Q: What surface does this minibinder cover on its target, an HNH nuclease domain-containing protein?

Target sequence: MRKHTKIYIKYFDYIADDFIPCEICNSKAVDIHHIKSRGMGGSNKDKIENLMAVCRKCHINYGDKKKHLDWLQKVHNKKIKEQSTRI

Starting binder: NKFIKRLKRFLRRPYQRIANRIRKRLSQKREADNPSPEAQEKHQEEEQKILEKIRKKFIKIFVKIVKKYKKKKKQ

Co-folded model of the target and the binder:
């Protein structure tokens, strides 16, 4: 399992084989997308604020596109806030 | 307090399983898998209203268990 995926599932209290919803549409996520793409060295972007679960369609339609970057961050920030206020 | 931490951890998994079941069901009702930003915001608001009701039920369960624990400790 990749390092950034472990960071994601630990933060959101998932376990292996859990259904992980796409943060945009709630269908099955297939990837933990870096909202801001990784440059050389990459590790400083492996933080929960930059890691977003997405399905295939949402990844294709919105991923790695500069015009959607701010919107993806807004969507994800709401999910982080929801998680931080749970029981 | 070890008991309160363990109880919170114990309740998170059932809550998350219910929440994810609701999220999956909501996505199946909708026509598109990749909503516009406006639709996504509306969908998020609907989801949060439903999940808040569930969260409140879990908080009530948590409070009841803590009260029973405190009563038993006084005996």
């Amino acid at each position: 399992m990749r390092k950034h995926t472990k960071i994601y599932i630990k933060y959101f209290d998932y376990i292996a084989d859990d259904f992980i919803p796409c943060e945009i549409c709630n269908s099955k996520a297939v990837d933990i997308h870096h909202i801001k793409s990784r440059g050389m060295g990459g590790s400083n972007k492996d933080k929960i604020e930059n890691l977003m679960a997405v399905c295939r369609k949402c990844h294709i339609n919105y991923g790695d596109k500069k015009k959607h970057l701010d919107w993806l961050q807004k969507v994800h920030n709401k999910k982080i806030k929801e998680q931080s206020t749970r029981i | 307090n070890k008991f309160i931490k363990r109880l919170k951890r114990f309740l998170r998994r059932p809550y998350q399983r219910i929440a994810n079941r609701i999220r999956k069901r909501l996505s199946q009702k909708r026509e598109a898998d990749n909503p516009s930003p406006e639709a996504q915001e509306k969908h998020q608001e609907e989801e949060q209203k439903i999940l808040e009701k569930i969260r409140k039920k879990f908080i009530k369960i948590f409070v009841k268990i803590v009260k029973k624990y405190k009563k038993k400790k006084k005996q």

A: The binder's first helix lies along the target's F12 to N26 stretch, mostly loop, and reaches its I87 tail. The binder's connecting loop and second helix cover target residues I24, C25, Y62, W71 and K79. All structures here are modeled, so every effect on binding is a prediction, not a measurement.

Q: Take K to R at position 24, where the first-helix lysine rests against the target's F19. Is predicted binding up, down, or flat?

A: Down. Arginine still meets F19, but the binder's S27 loses its hydrogen bond to the target's N26 backbone. The broader charged tip may disturb the neighboring fit. The starting design remains the current lead.

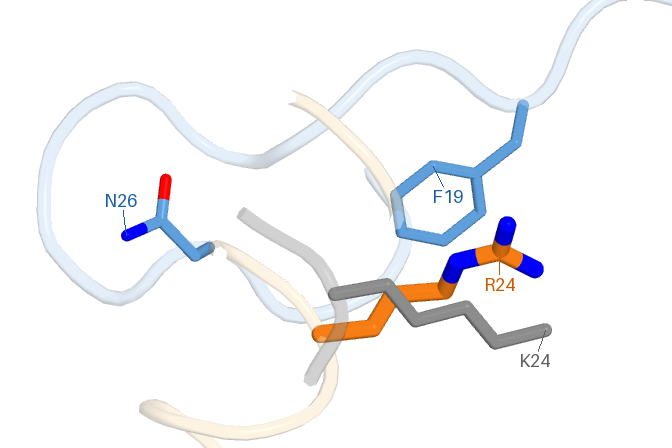
K to R at position 24 beside target F19 and N26, with the old side chain gray, the new one orange and target residues blue. Each close-up shows one of several predicted models, with close polar atoms joined by dashes; a bond that most other predictions lack is treated as absent in the text.

Q: The binder's loop residue D33 touches target C25 and K57. What's the likely effect of D to E at position 33?

A: Likely a loss in binding. Glutamate's backbone hydrogen-bonds to K57, but its packing is gone, and the binder's P35 leaves target I24 and C25. The longer side chain probably suits this loop less well.

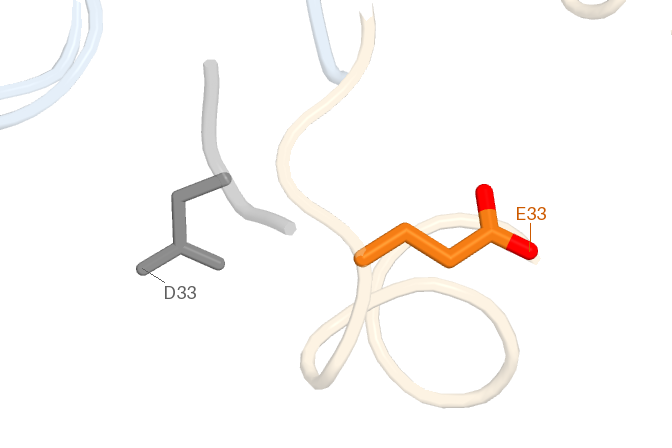
D to E at position 33, with the old binder laid onto the new pose and no target residue near enough to draw.

Q: In that loop, P35 sits against target I24 and C25, and its backbone hydrogen-bonds to Y62. Does predicted binding survive P to R at position 35 intact?

A: No, it weakens sharply, and no reliable bound arrangement emerges. Proline's compact, rigid ring may hold the loop in a shape that arginine cannot.

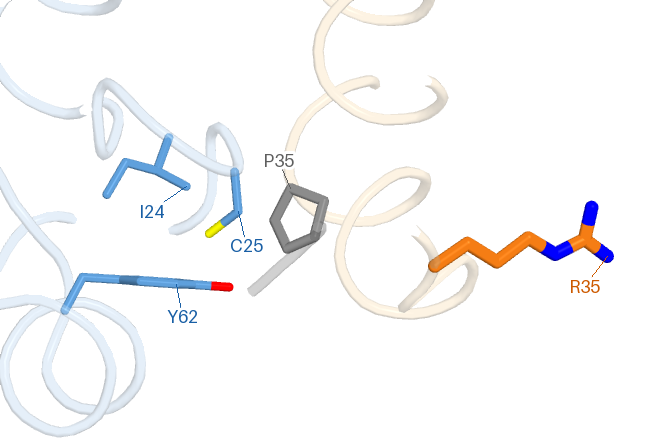
P to R at position 35, laid onto the earlier design's pose beside target I24, C25 and Y62.

Q: Should D to L at position 33, replacing the aspartate against target C25 and K57, be considered a downgrade?

A: Yes, a predicted downgrade. Leucine finds no lasting contact, and the binder shifts. Given the glutamate result too, this spot seems to prefer aspartate's combination of short reach and negative charge.

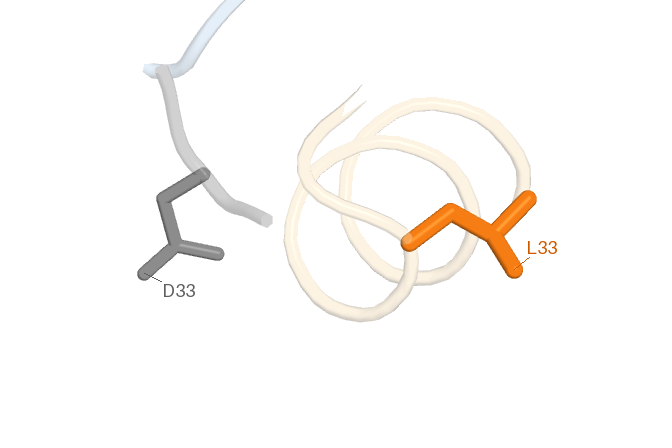
D to L at position 33, with the old binder laid onto the new pose and no target residue near enough to draw.

Q: One candidate combines Q to N at position 16, S to N at 27 and E to Y at 47. The glutamine contacts target F12, D13 and Y14, the serine and glutamate hydrogen-bond to target N26, and the glutamate also pairs with K79. Up, down, or flat?

A: Far down, in the prediction, with no dependable docking. Polar contacts on both helices are altered at once, so no single mutation can be blamed.

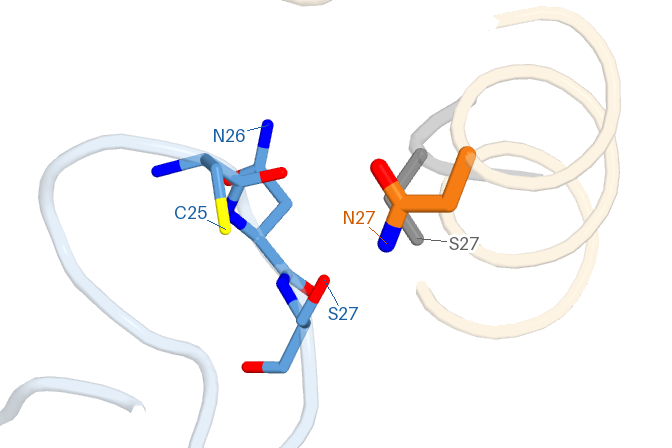
S to N at position 27 beside target C25, N26 and S27.

Q: On the second helix, Q40 lies against target I24, W71 and V75. What's the likely effect of Q to L at position 40?

A: Likely a gain in binding. Leucine keeps I24 and W71 and trades V75 for Y62, while the binder's E41 gains a hydrogen bond to W71. This oily, aromatic patch plausibly prefers a hydrocarbon to a polar amide. The candidate becomes the current lead.

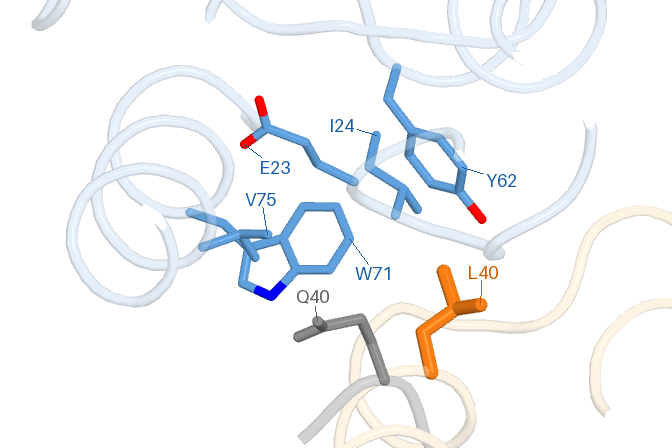
Q to L at position 40 among target E23, I24, Y62, W71 and V75.

Q: Consider R to K at position 12, R to A at 23 and Q to N at 44. R12 touches target R86 and I87, R23 touches P21 and N26 and pairs with E82, and Q44 hydrogen-bonds to the target's I24 backbone. Does binding survive intact?

A: No, it is predicted to weaken greatly, without a trustworthy placement. Each side chain gets shorter and may fall short of its partners, but their effects cannot be separated.

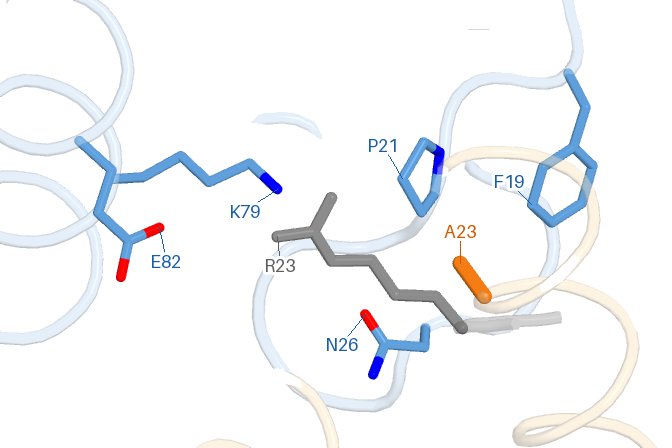
R to A at position 23 near target F19, P21, N26, K79 and E82.

Q: The second helix's E47 hydrogen-bonds to target N26 and forms a salt bridge with K79. Is E to Y at position 47, alone, a downgrade from the current lead?

A: Yes, a large predicted downgrade. Tyrosine only grazes N26 and loses both interactions. A bulky, neutral ring seems ill suited to this polar spot.

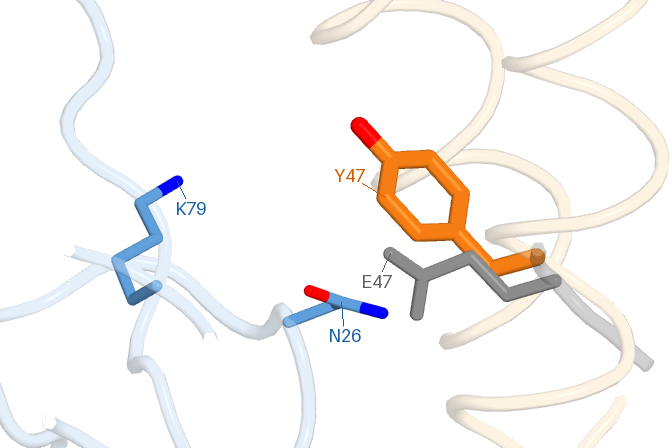
E to Y at position 47 beside target N26 and K79.

Q: The first helix's L11 has no consistent target contact. Up, down, or flat for L to W at position 11?

A: Predicted binding is far down. Tryptophan makes no lasting contact either, and the binder's R12 loses its hydrogen bond to the target's I87 backbone. That hardly explains so large a drop; the big ring might disturb the binder's own packing.

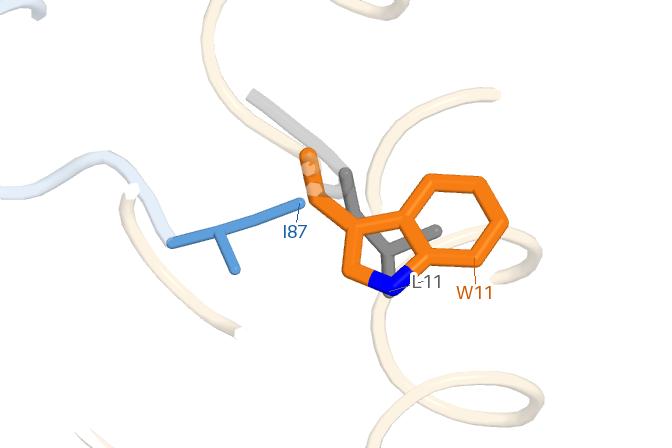
L to W at position 11 near target I87.

Q: What's the likely effect of E to D at position 47, shortening the acid that meets target N26 and K79?

A: Likely a gain in binding. Aspartate keeps the N26 hydrogen bond, though the K79 salt bridge disappears. Set beside tyrosine, this suggests that a compact partner for N26 matters more than reaching K79. This is now the current lead, carrying L40 and D47.

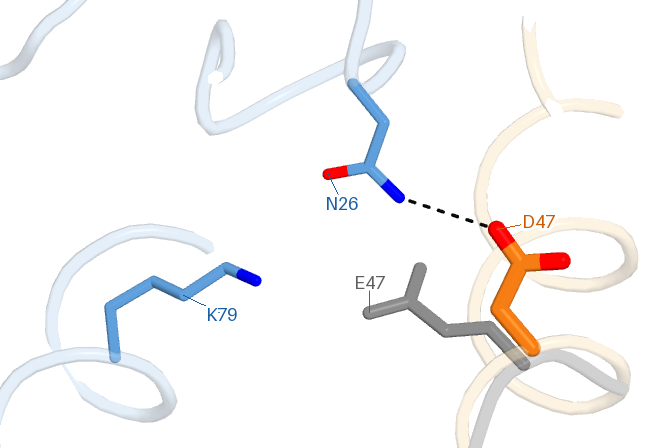
E to D at position 47 beside target N26 and K79.

Q: The first helix's K8 leans on target I87. Does predicted binding survive K to R at position 8 intact?

A: Yes, intact, and about level. Arginine leans on I87 too, presumably because either long side chain offers a similar surface. The current lead stays.

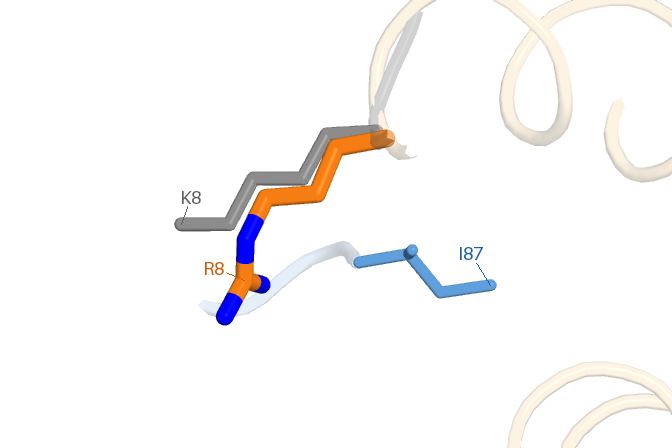
K to R at position 8 beside target I87.

Q: Take S to I at position 27, R to K at 55 and F to M at 62. The serine touches target N26 and S27, while the arginine and phenylalanine just brush target T85 and I87, respectively. Is this a downgrade?

A: Yes, a large one by prediction. Isoleucine keeps the serine's partners, lysine hydrogen-bonds to T85 and touches R86, and methionine loses touch. The binder's Q16 also lets go of target F12 and Y14, which may outweigh the gains. The responsible mutation is unclear.

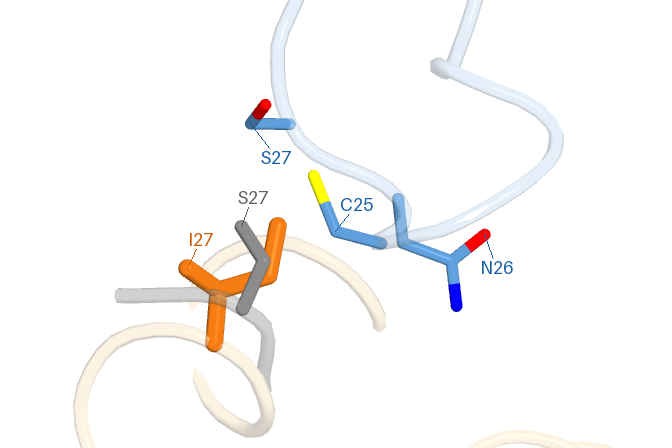
S to I at position 27 beside target C25, N26 and S27.

Q: The binder's E41 hydrogen-bonds to target W71 and pairs with K74. Up, down, or flat for E to P at position 41?

A: Far down, as modeled. Proline touches W71 but makes neither polar interaction, and the binder shifts. Lacking a backbone amide hydrogen, it may also distort the second helix.

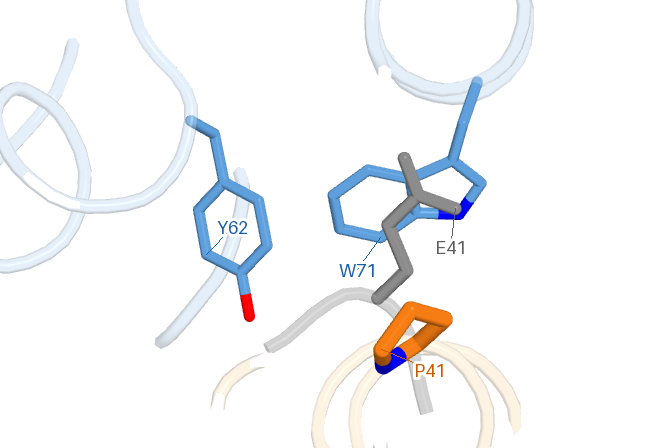
E to P at position 41 near target Y62 and W71, with the old binder laid onto the new pose.

Q: What's the likely effect of K to R at positions 8 and 24 together with Q to L at 44? The lysines touch target I87 and F19, respectively, and the glutamine hydrogen-bonds to the target's I24 backbone.

A: Likely a gain in binding. The arginines keep those partners, though R24 sits near the target's like-charged K28, and leucine packs against I24. The binder's Y15 and F58 now meet target I87, while its R23 loses the salt bridge to E82. Extra hydrophobic contact at 44 is a tempting explanation, since neither arginine helped alone in earlier leads, but that leucine is never tested alone. All three mutations enter the current lead.

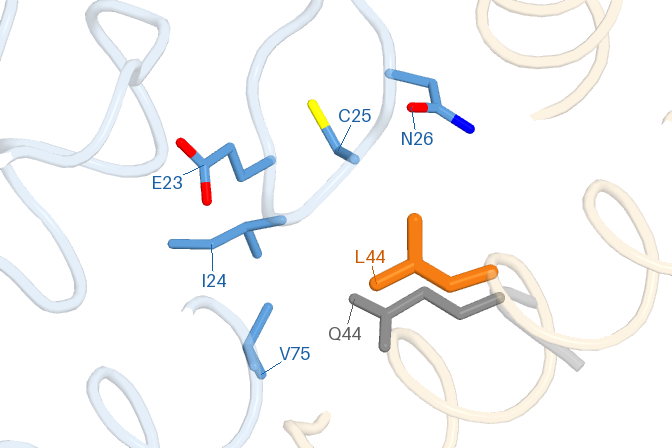
Q to L at position 44 among target E23, I24, C25, N26 and V75.

Q: The first helix's N20 rests on target F19 and P21. Does predicted binding survive N to L at position 20 intact?

A: Yes, intact, with no real gain. Leucine keeps P21 and exchanges F19 for Y14 and D18, apparently an even trade. The current lead keeps asparagine.

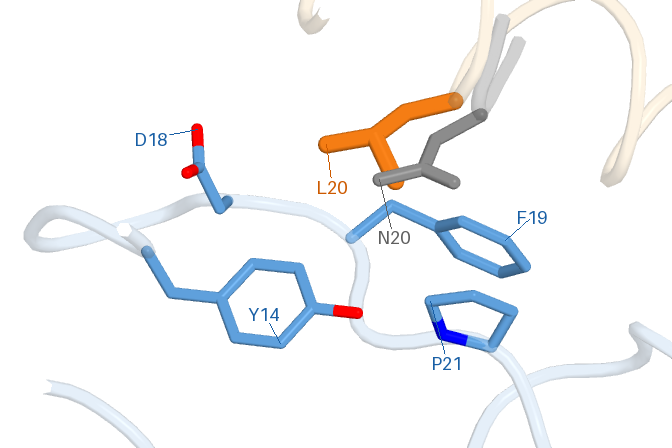
N to L at position 20 among target Y14, D18, F19 and P21.

Q: The first helix's R23 lies against target P21 and N26, near the like-charged K79. Is R to H at position 23 a downgrade?

A: Yes, a steep predicted downgrade. Histidine keeps both contacts and even hydrogen-bonds to N26, but the binder's R13 loses its salt bridge to target D18. A shorter, mostly neutral ring may seat the helix differently.

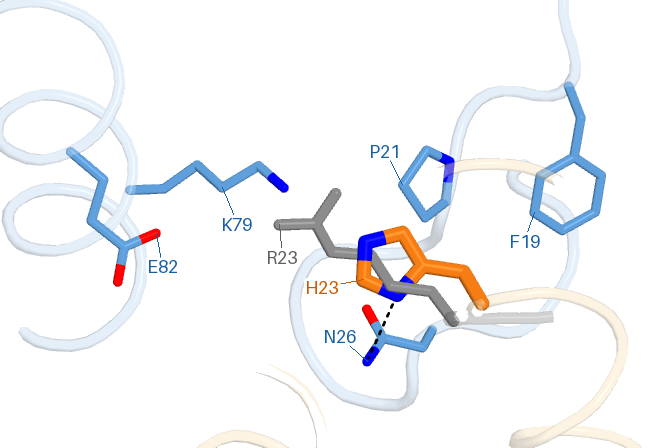
R to H at position 23 near target F19, P21, N26, K79 and E82.

Q: Up, down, or flat for K in place of R at position 23, against the same target P21 and N26?

A: Flat, by prediction. Lysine keeps both contacts and remains near target K79. Preserving length and positive charge appears sufficient, and the current lead is unchanged.

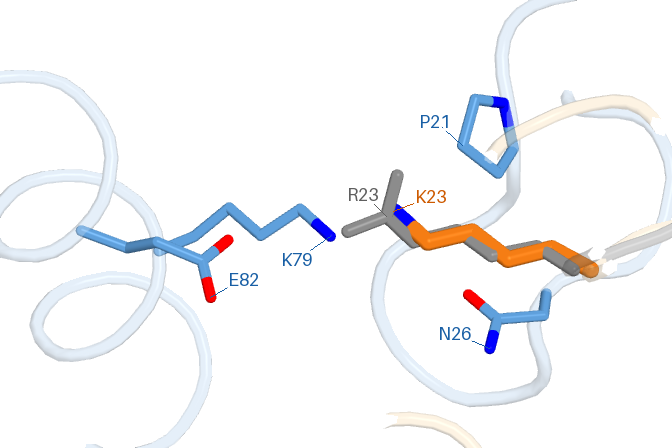
R to K at position 23 near target P21, N26, K79 and E82.

Q: What's the likely effect of R to L at position 23, again at target P21 and N26?

A: Likely a large loss in binding. Leucine touches both, but the binder's R13 loses target I15 and D18. Escaping K79's like charge rescues neither leucine nor histidine. A long, positive side chain seems preferred, perhaps because target E82 is nearby, although the current lead has no salt bridge to it.

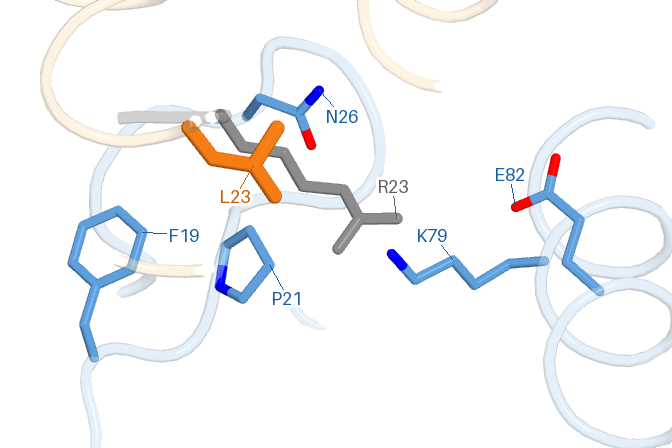
R to L at position 23 near target F19, P21, N26, K79 and E82.

Q: Which design comes out best overall?

A: The one carrying K to R at positions 8 and 24, Q to L at 40 and 44, and E to D at 47. It is predicted to bind far better than the starting design, with a confidently modeled interface.

Final binder: NKFIKRLRRFLRRPYQRIANRIRRRLSQKREADNPSPEALEKHLEEDQKILEKIRKKFIKIFVKIVKKYKKKKKQ

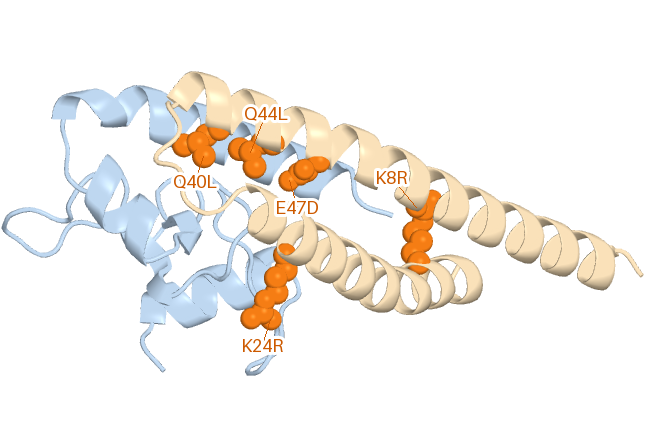
The whole final complex, with the target pale blue, the binder pale orange and side chains that differ from the start as orange spheres.

Q: What does this target want from a binder?

A: The predictions favor hydrophobic packing bordered by well-fitted polar groups. On the second helix, that means leucine at 40 against target I24, C25, Y62 and W71, glutamate at 41 for W71 and K74, and a short acid at 47 for N26. Leucine at 44 adds to the packing, though its support comes only from a combination.

On the first helix, they favor arginine or lysine at 23, while 8 accepts either and 20 accepts asparagine or leucine. The best design also keeps R13 paired with target D18, Q16 bonded to the target's F12 backbone, and R12, Y15 and F58 around target I87. In the loop, the predictions support keeping D33 and P35.

They argue against large rings at 11 and 47, proline at 41, and shorter, uncharged residues at 23. Hydrophobic mutations look useful where the target offers a hydrophobic patch, and can be costly where they replace a charged residue.